Engineer: How does a nanobody grip a surface where prolines and small nonpolar side chains sit among lysines and glutamates, many of them on loops? That is the problem posed by this site on a cupin type-2 domain-containing protein from Thermococcaceae.

The target sequence is: MIVVKVGEAERIDNPHGVDVKKLIGMENVQILHVTLKPGEGLKKHATPVDAFLYVIKGKGMVEVGDEKEEVRKATLVYLPKEVPHSVENTGSLEMKFLVIKVG

The starting nanobody is: EVQLVESGGGLVQPGGSLTLSCAASGSLFGLVQMAWYRQAPGKKRELVAGITRRGRTFYMDSVKGRFTISRDNAKNSVYLQMNSLRAEDTAVYYCTALIAGSRGFQYVEYWGQGTLVTVSS

In silico complex, binder last:
Amino acid sequence: MIVVKVGEAERIDNPHGVDVKKLIGMENVQILHVTLKPGEGLKKHATPVDAFLYVIKGKGMVEVGDEKEEVRKATLVYLPKEVPHSVENTGSLEMKFLVIKVG
Amino acid sequence: EVQLVESGGGLVQPGGSLTLSCAASGSLFGLVQMAWYRQAPGKKRELVAGITRRGRTFYMDSVKGRFTISRDNAKNSVYLQMNSLRAEDTAVYYCTALIAGSRGFQYVEYWGQGTLVTVSS
């Protein structure tokens, strides 16, 4: 059994300059915990693997290709590989979400 | 390691055109995308345009229809065709390459030194 507490997880450098912690990394799966302060976001970018975004706390705007959707807690978004996507914290409080990459 | 060398910047009048070039060298294994960012004095860097390894392009709203990003895979180069230039396009333009690490889970972003574009009458 592997148990990971976010407070003990490894913070990783990232091109977005935000709080990203790796919860787990396996051969075919990586799970990240992301915290965005108000006005912060993940810059628009593609990924070479499929990913899922799951909102834990707060709300934000997600763009995938040319589609936009406001998301809040208990919401899952599929991020197809090779399709540029972005995330922005549009709320006044911290936004927290998982990014689950599957390769 | 990836090295990026921009060229093509300069002084141009409003309504004019410039083509920026970026030559990439080094290991491009794991390349996800190349992009152009710009930074005007006193402002944050902003994404201008990008092109994925599969050729999908994306643009910031204010340049859409005026700028075109393209890629020459044989020369490992990307280009930014800038038309209908405006004073607000004045900035240092940076070429970037986003490289995915092993299995596509980690990223490293490489930046060039930048090329200055000045739009002034």
């Amino acid at each position: 059994m592997i148990v990971v507490k976010v407070g003990e997880a490894e913070r990783i450098d990232n091109p977005h300059g935000v709080d990203v912690k790796k919860l787990i990394g396996m051969e075919n799966v990586q799970i990240l915990h992301v915290t965005l302060k108000p006005g912060e976001g993940l810059k628009k970018h593609a990924t070479p693997v499929d990913a899922f975004l799951y909102v834990i706390k707060g709300k934000g705007m997600v763009e995938v290709g040319d589609e936009k959707e406001e998301v809040r807690k208990a919401t899952l978004v599929y991020l197809p590989k090779e399709v540029p996507h972005s995330v922005e914290n549009t709320g006044s409080l911290e936004m927290k979400f998982l990014v689950i990459k599957v390769g | 390691e990836v090295q990026l060398v921009e060229s093509g910047g300069g002084l141009v009048q409003p309504g004019g055109s410039l083509t920026l070039s970026c030559a990439a060298s080094g290991s491009l294994f794991g390349l996800v995308q190349m992009a152009w960012y710009r930074q005007a004095p006193g402002k944050k860097r902003e994404l201008v345009a990008g092109i994925t390894r599969r050729g999908r392009t994306f643009y910031m709203d204010s340049v859409k229809g005026r700028f075109t990003i393209s890629r020459d895979n044989a020369k490992n180069s990307v280009y930014l065709q800038m038309n209908s230039l405006r004073a607000e396009d004045t900035a240092v333009y940076y070429c970037t390459a986003l490289i995915a690490g092993s299995r596509g889970f980690q990223y490293v972003e490489y930046w060039g030194q930048g090329t200055l574009v000045t739009v002034s009458s």

Analyst: It has to cover the nonpolar patches while leaving the charges paired or in water. Every structure here is a computed model, and every outcome is a prediction rather than a measurement. Numbering runs sequentially along each chain, without an antibody scheme.

Engineer: In the binder's CDR3, E109 rests against the target's P15. What does E109Q do?

Analyst: It is predicted to weaken binding. The variant has no reliable pose to inspect, but glutamine is nearly the same shape as glutamate, which suggests the negative charge matters.

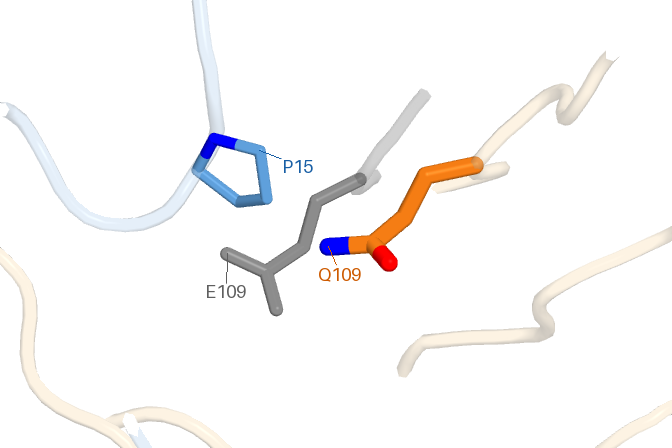
E109Q near target P15, with the old side chain gray, the new one orange and target residues blue. Here and below, any dashes link polar atoms that lie close in one sampled model; some don't hold up in repeat predictions, and the text doesn't count them.

Engineer: F105, also in CDR3, lies against target N28, V29, Q30, V49 and K101, and its backbone hydrogen-bonds to K101. How about F105H?

Analyst: That is a poorer predicted binder, with an uncertain placement. A smaller, more polar ring probably suits the valines and the lysine's hydrocarbon stem less well.

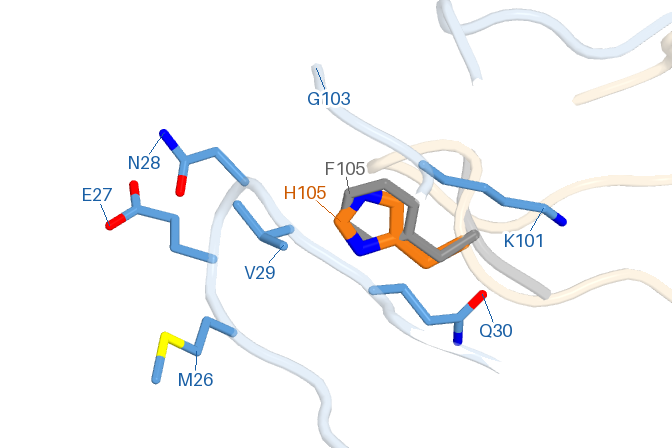
F105H with nearby target residues, including N28, V29, Q30 and K101.

Engineer: Y107S replaces a CDR3 ring that touches target T47 and P48. What happens?

Analyst: The prediction is about level, so the starting design remains the current lead. Serine makes no lasting contact, while binder F105 gains target V102 and loses its hydrogen bond to K101. The tyrosine ring appears dispensable.

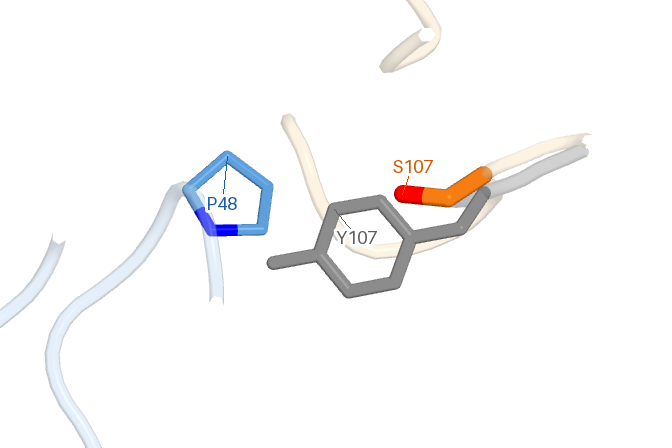
Y107S near target P48, with the old binder laid onto the new pose.

Engineer: In CDR2, F58 sits against target K44 and P84. What about F58P?

Analyst: It comes out far behind in the prediction, and no dependable complex emerges. Proline removes the broad aromatic face and may also distort the backbone.

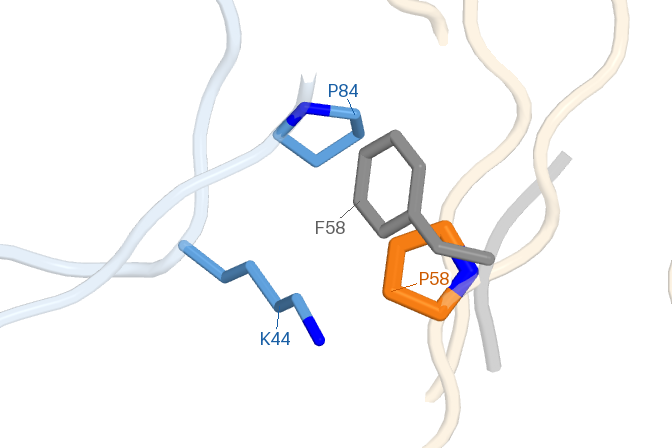
F58P beside target K44 and P84.

Engineer: Q33 in CDR1 contacts target H45 and hydrogen-bonds to the backbone of A46. How does Q33A fare?

Analyst: It is a much poorer predicted binder, without a settled pose. Alanine's side chain cannot make that bond, which may help align the binder with this target loop.

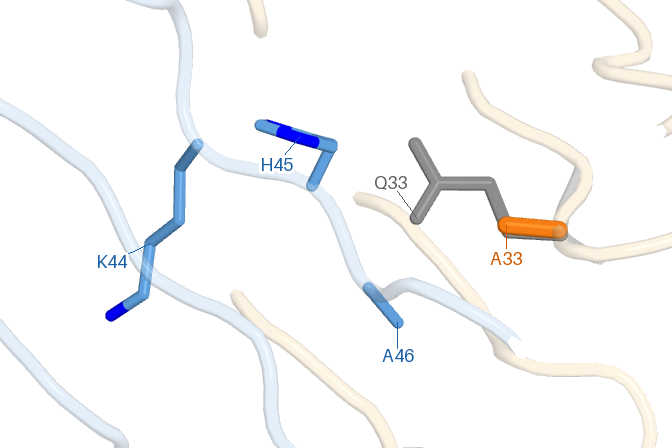
Q33A with target K44, H45 and A46, the variant laid onto the earlier design's pose.

Engineer: Back at binder Y107, over target T47 and P48, what does Y107P give?

Analyst: It scores below the current lead, and its placement is unresolved. Since serine is tolerated, I suspect proline's constraint on the backbone more than the missing ring.

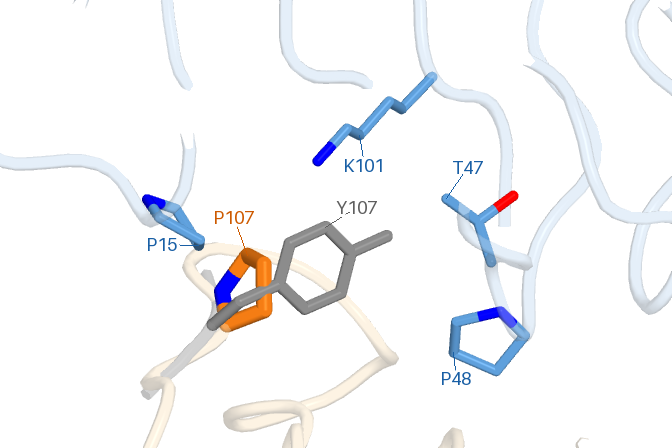
Y107P among target P15, T47, P48 and K101.

Engineer: R53 in CDR2 forms a salt bridge with target E82. And R53S?

Analyst: It is predicted to be harmless, though no improvement. Serine has no steady partner. The bridge may be worth little because pairing charges costs them some hydration, and binder R54 also reaches E82.

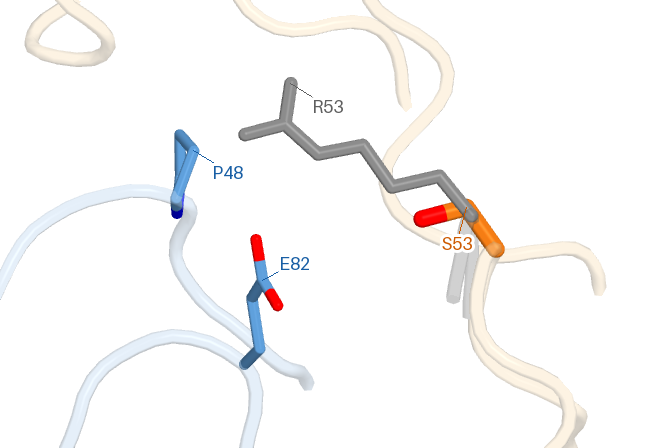
R53S with target P48 and E82.

Engineer: F58D puts an acid where the binder's ring meets target K44 and P84. What is the result?

Analyst: Predicted binding weakens greatly. There is no trustworthy pose, but any attraction to the lysine apparently fails to replace the ring's nonpolar contact.

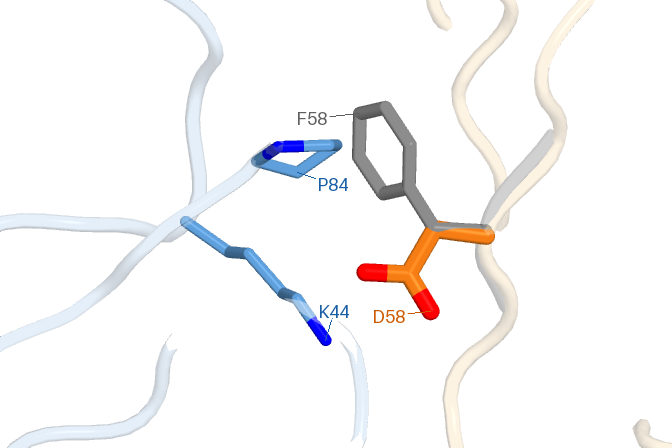
F58D near target K44 and P84, the variant laid onto the earlier design's pose.

Engineer: R103 in CDR3 leans on target E27 and hydrogen-bonds to its backbone. What about R103Y?

Analyst: That edit is predicted to be harmful, and leaves the docking uncertain. A rigid, neutral ring may be unable to mimic arginine's flexible reach toward the target backbone.

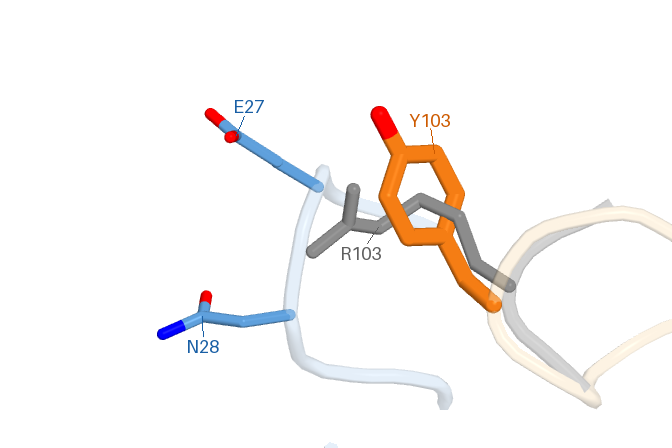
R103Y beside target E27 and N28.

Engineer: The binder's G101, in CDR3, has no stable contact with the target. What does G101D do?

Analyst: It comes out far ahead in the prediction and becomes the current lead, so G101D is carried forward. Aspartate makes no stable contact either, so direct contacts don't explain the gain. It might favor a useful loop shape by limiting the flexibility that glycine allows.

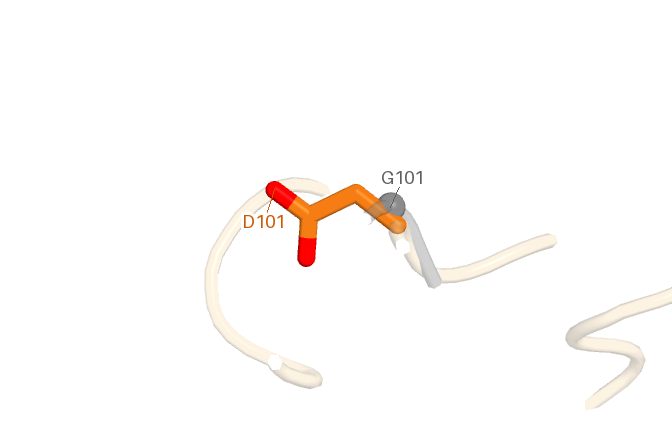
G101D, with no target residue close enough to be drawn.

Engineer: On that background, Q106 in CDR3 only grazes target K22 and Q30. How does Q106L compare?

Analyst: It scores about even with the current lead and is not kept. Leucine brushes target I12 and Q30, and binder Y107 loses a hydrogen bond that it makes to target K101 in the current lead. Position 106 seems peripheral.

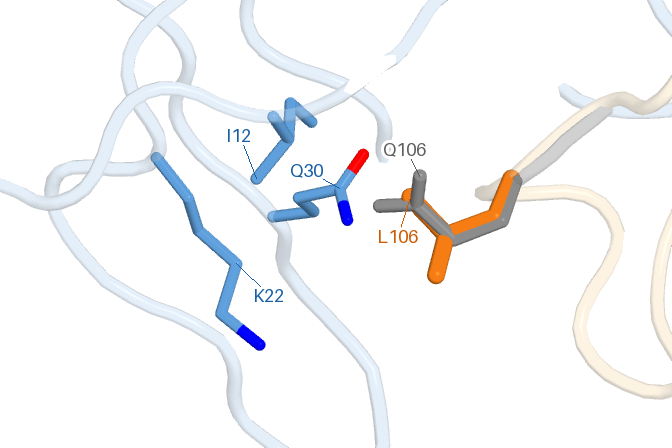
Q106L with target I12, K22 and Q30.

Engineer: R56 in CDR2 lies against target P84. What about R56T?

Analyst: Predicted binding is essentially unchanged, and the current lead stands. Threonine still meets P84, so that contact seems to need neither arginine's length nor its charge.

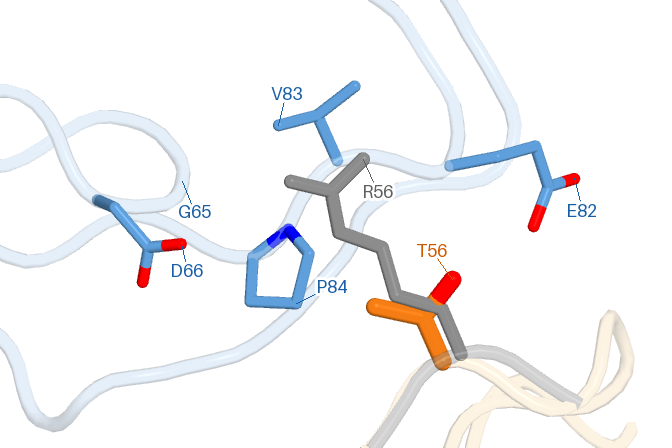
R56T with target P84 and neighbors including E82 and V83.

Engineer: In the current lead, binder E109 touches target P15 and also forms a salt bridge with K43. What follows from E109S?

Analyst: The variant is a poorer predicted binder. Serine only skims P15, the bridge is gone, and binder Y107 loses its hydrogen bond to target K101. Together with E109Q, this points to a role for the charge.

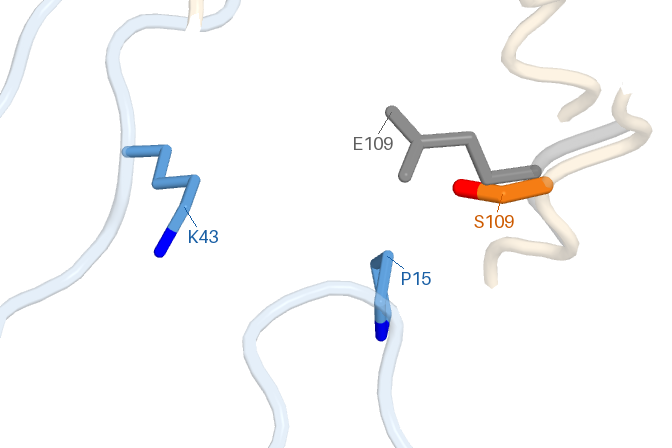
E109S near target P15 and K43.

Engineer: F58E brings a longer acid to the ring's place against target K44 and P84. How does it fare?

Analyst: It scores far below the current lead, with no convincing pose. Proline, aspartate and glutamate all fare badly here, so losing the large hydrophobic ring is the likely common cause.

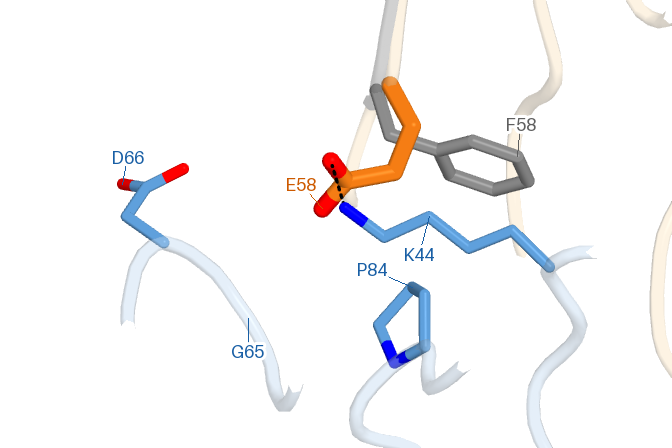
F58E among target K44, G65, D66 and P84.

Engineer: Binder R103 now hydrogen-bonds to the backbone of target M26. What does R103Y do with G101D present?

Analyst: It is predicted to weaken binding sharply. Tyrosine makes only glancing contact with target E27 and V49, and the hydrogen bond disappears. Both backgrounds suggest that arginine's reach to this stretch of backbone is valuable.

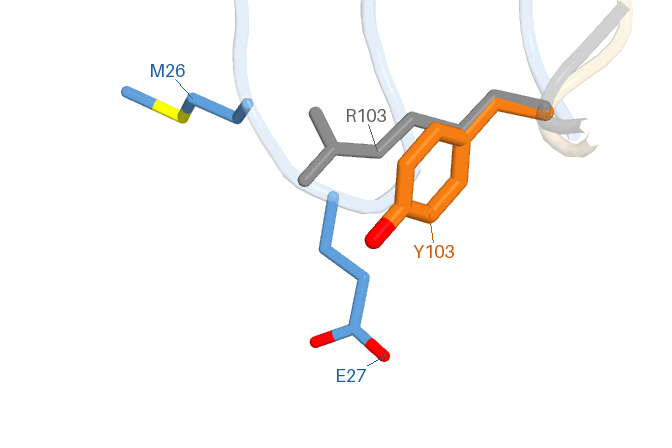
R103Y beside target M26 and E27.

Engineer: T52 in CDR2 nestles against target A46 and P84. And T52D?

Analyst: The variant falls far behind in the prediction and cannot be placed reliably. A carboxylate between those nonpolar side chains would probably shed water without finding a compensating partner.

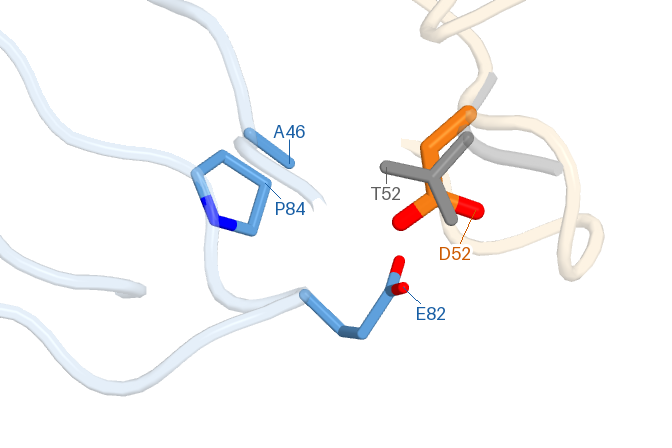
T52D with target A46, E82 and P84.

Engineer: G104 in CDR3 lightly touches target P48, V49 and K101. What does G104L change?

Analyst: It is predicted to be very harmful. Leucine finds no lasting contact, although a salt bridge appears elsewhere, between binder D61 and target K68. The loop may need glycine's small size or unusual backbone angles here.

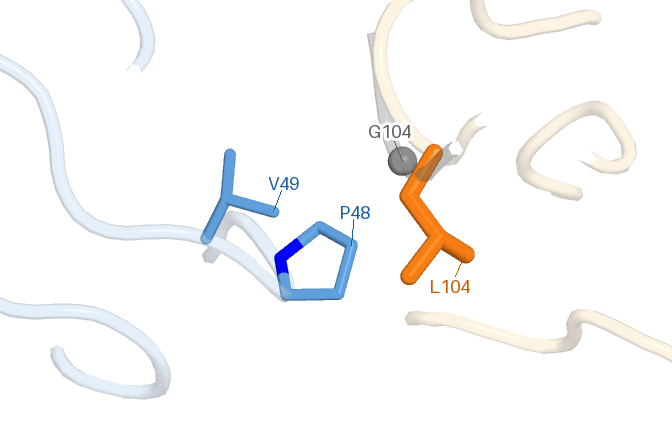
G104L near target P48 and V49.

Engineer: Binder Y107 now contacts target P15, T47, P48 and K101, with a hydrogen bond to that lysine. How about Y107L?

Analyst: It is a better predicted binder and becomes the current lead. Leucine keeps only P15, while binder V32 gains target T47 and binder F105 gains V102. A smaller hydrophobic side chain may let its neighbors settle while keeping a contact that serine lacks, without proline's backbone constraint.

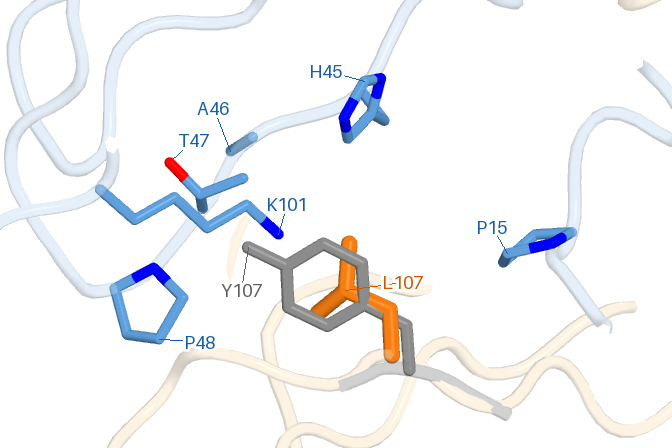
Y107L with target residues including P15, T47, P48 and K101.

Engineer: Which design is best overall?

Analyst: The one carrying G101D and Y107L. It is a far better predicted binder than the start, and its interface is modeled with confidence.

Its sequence is: EVQLVESGGGLVQPGGSLTLSCAASGSLFGLVQMAWYRQAPGKKRELVAGITRRGRTFYMDSVKGRFTISRDNAKNSVYLQMNSLRAEDTAVYYCTALIADSRGFQLVEYWGQGTLVTVSS

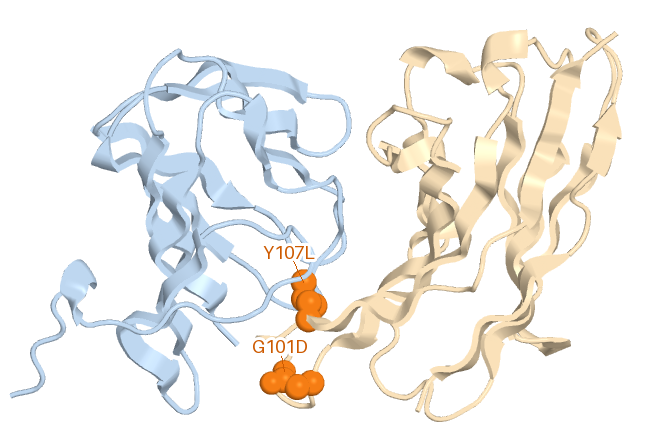
The whole final complex, with the target pale blue, the binder pale orange and the side chains from G101D and Y107L as orange spheres.

Engineer: So what does this target want from a binder?

Analyst: The predictions favor hydrophobic anchors flanked by well-placed polar groups. Binder F58 covers target K44 and P84, while binder F105 lies in the patch around V29, V49 and K101. Binder Q33 and R103 supply hydrogen bonds to the target backbone, and the acid E109 pairs with target K43. Within CDR3, the predictions also favor aspartate at 101, glycine at 104 and leucine at 107, possibly in part for how they shape the loop. Binder positions 53, 56 and 106 tolerate the replacements tried.

They argue against acids at binder positions 52 and 58, proline at 58 or 107, histidine at 105 and a bulky leucine at 104. They also disfavor trimming Q33 to alanine, exchanging R103 for tyrosine and neutralizing E109.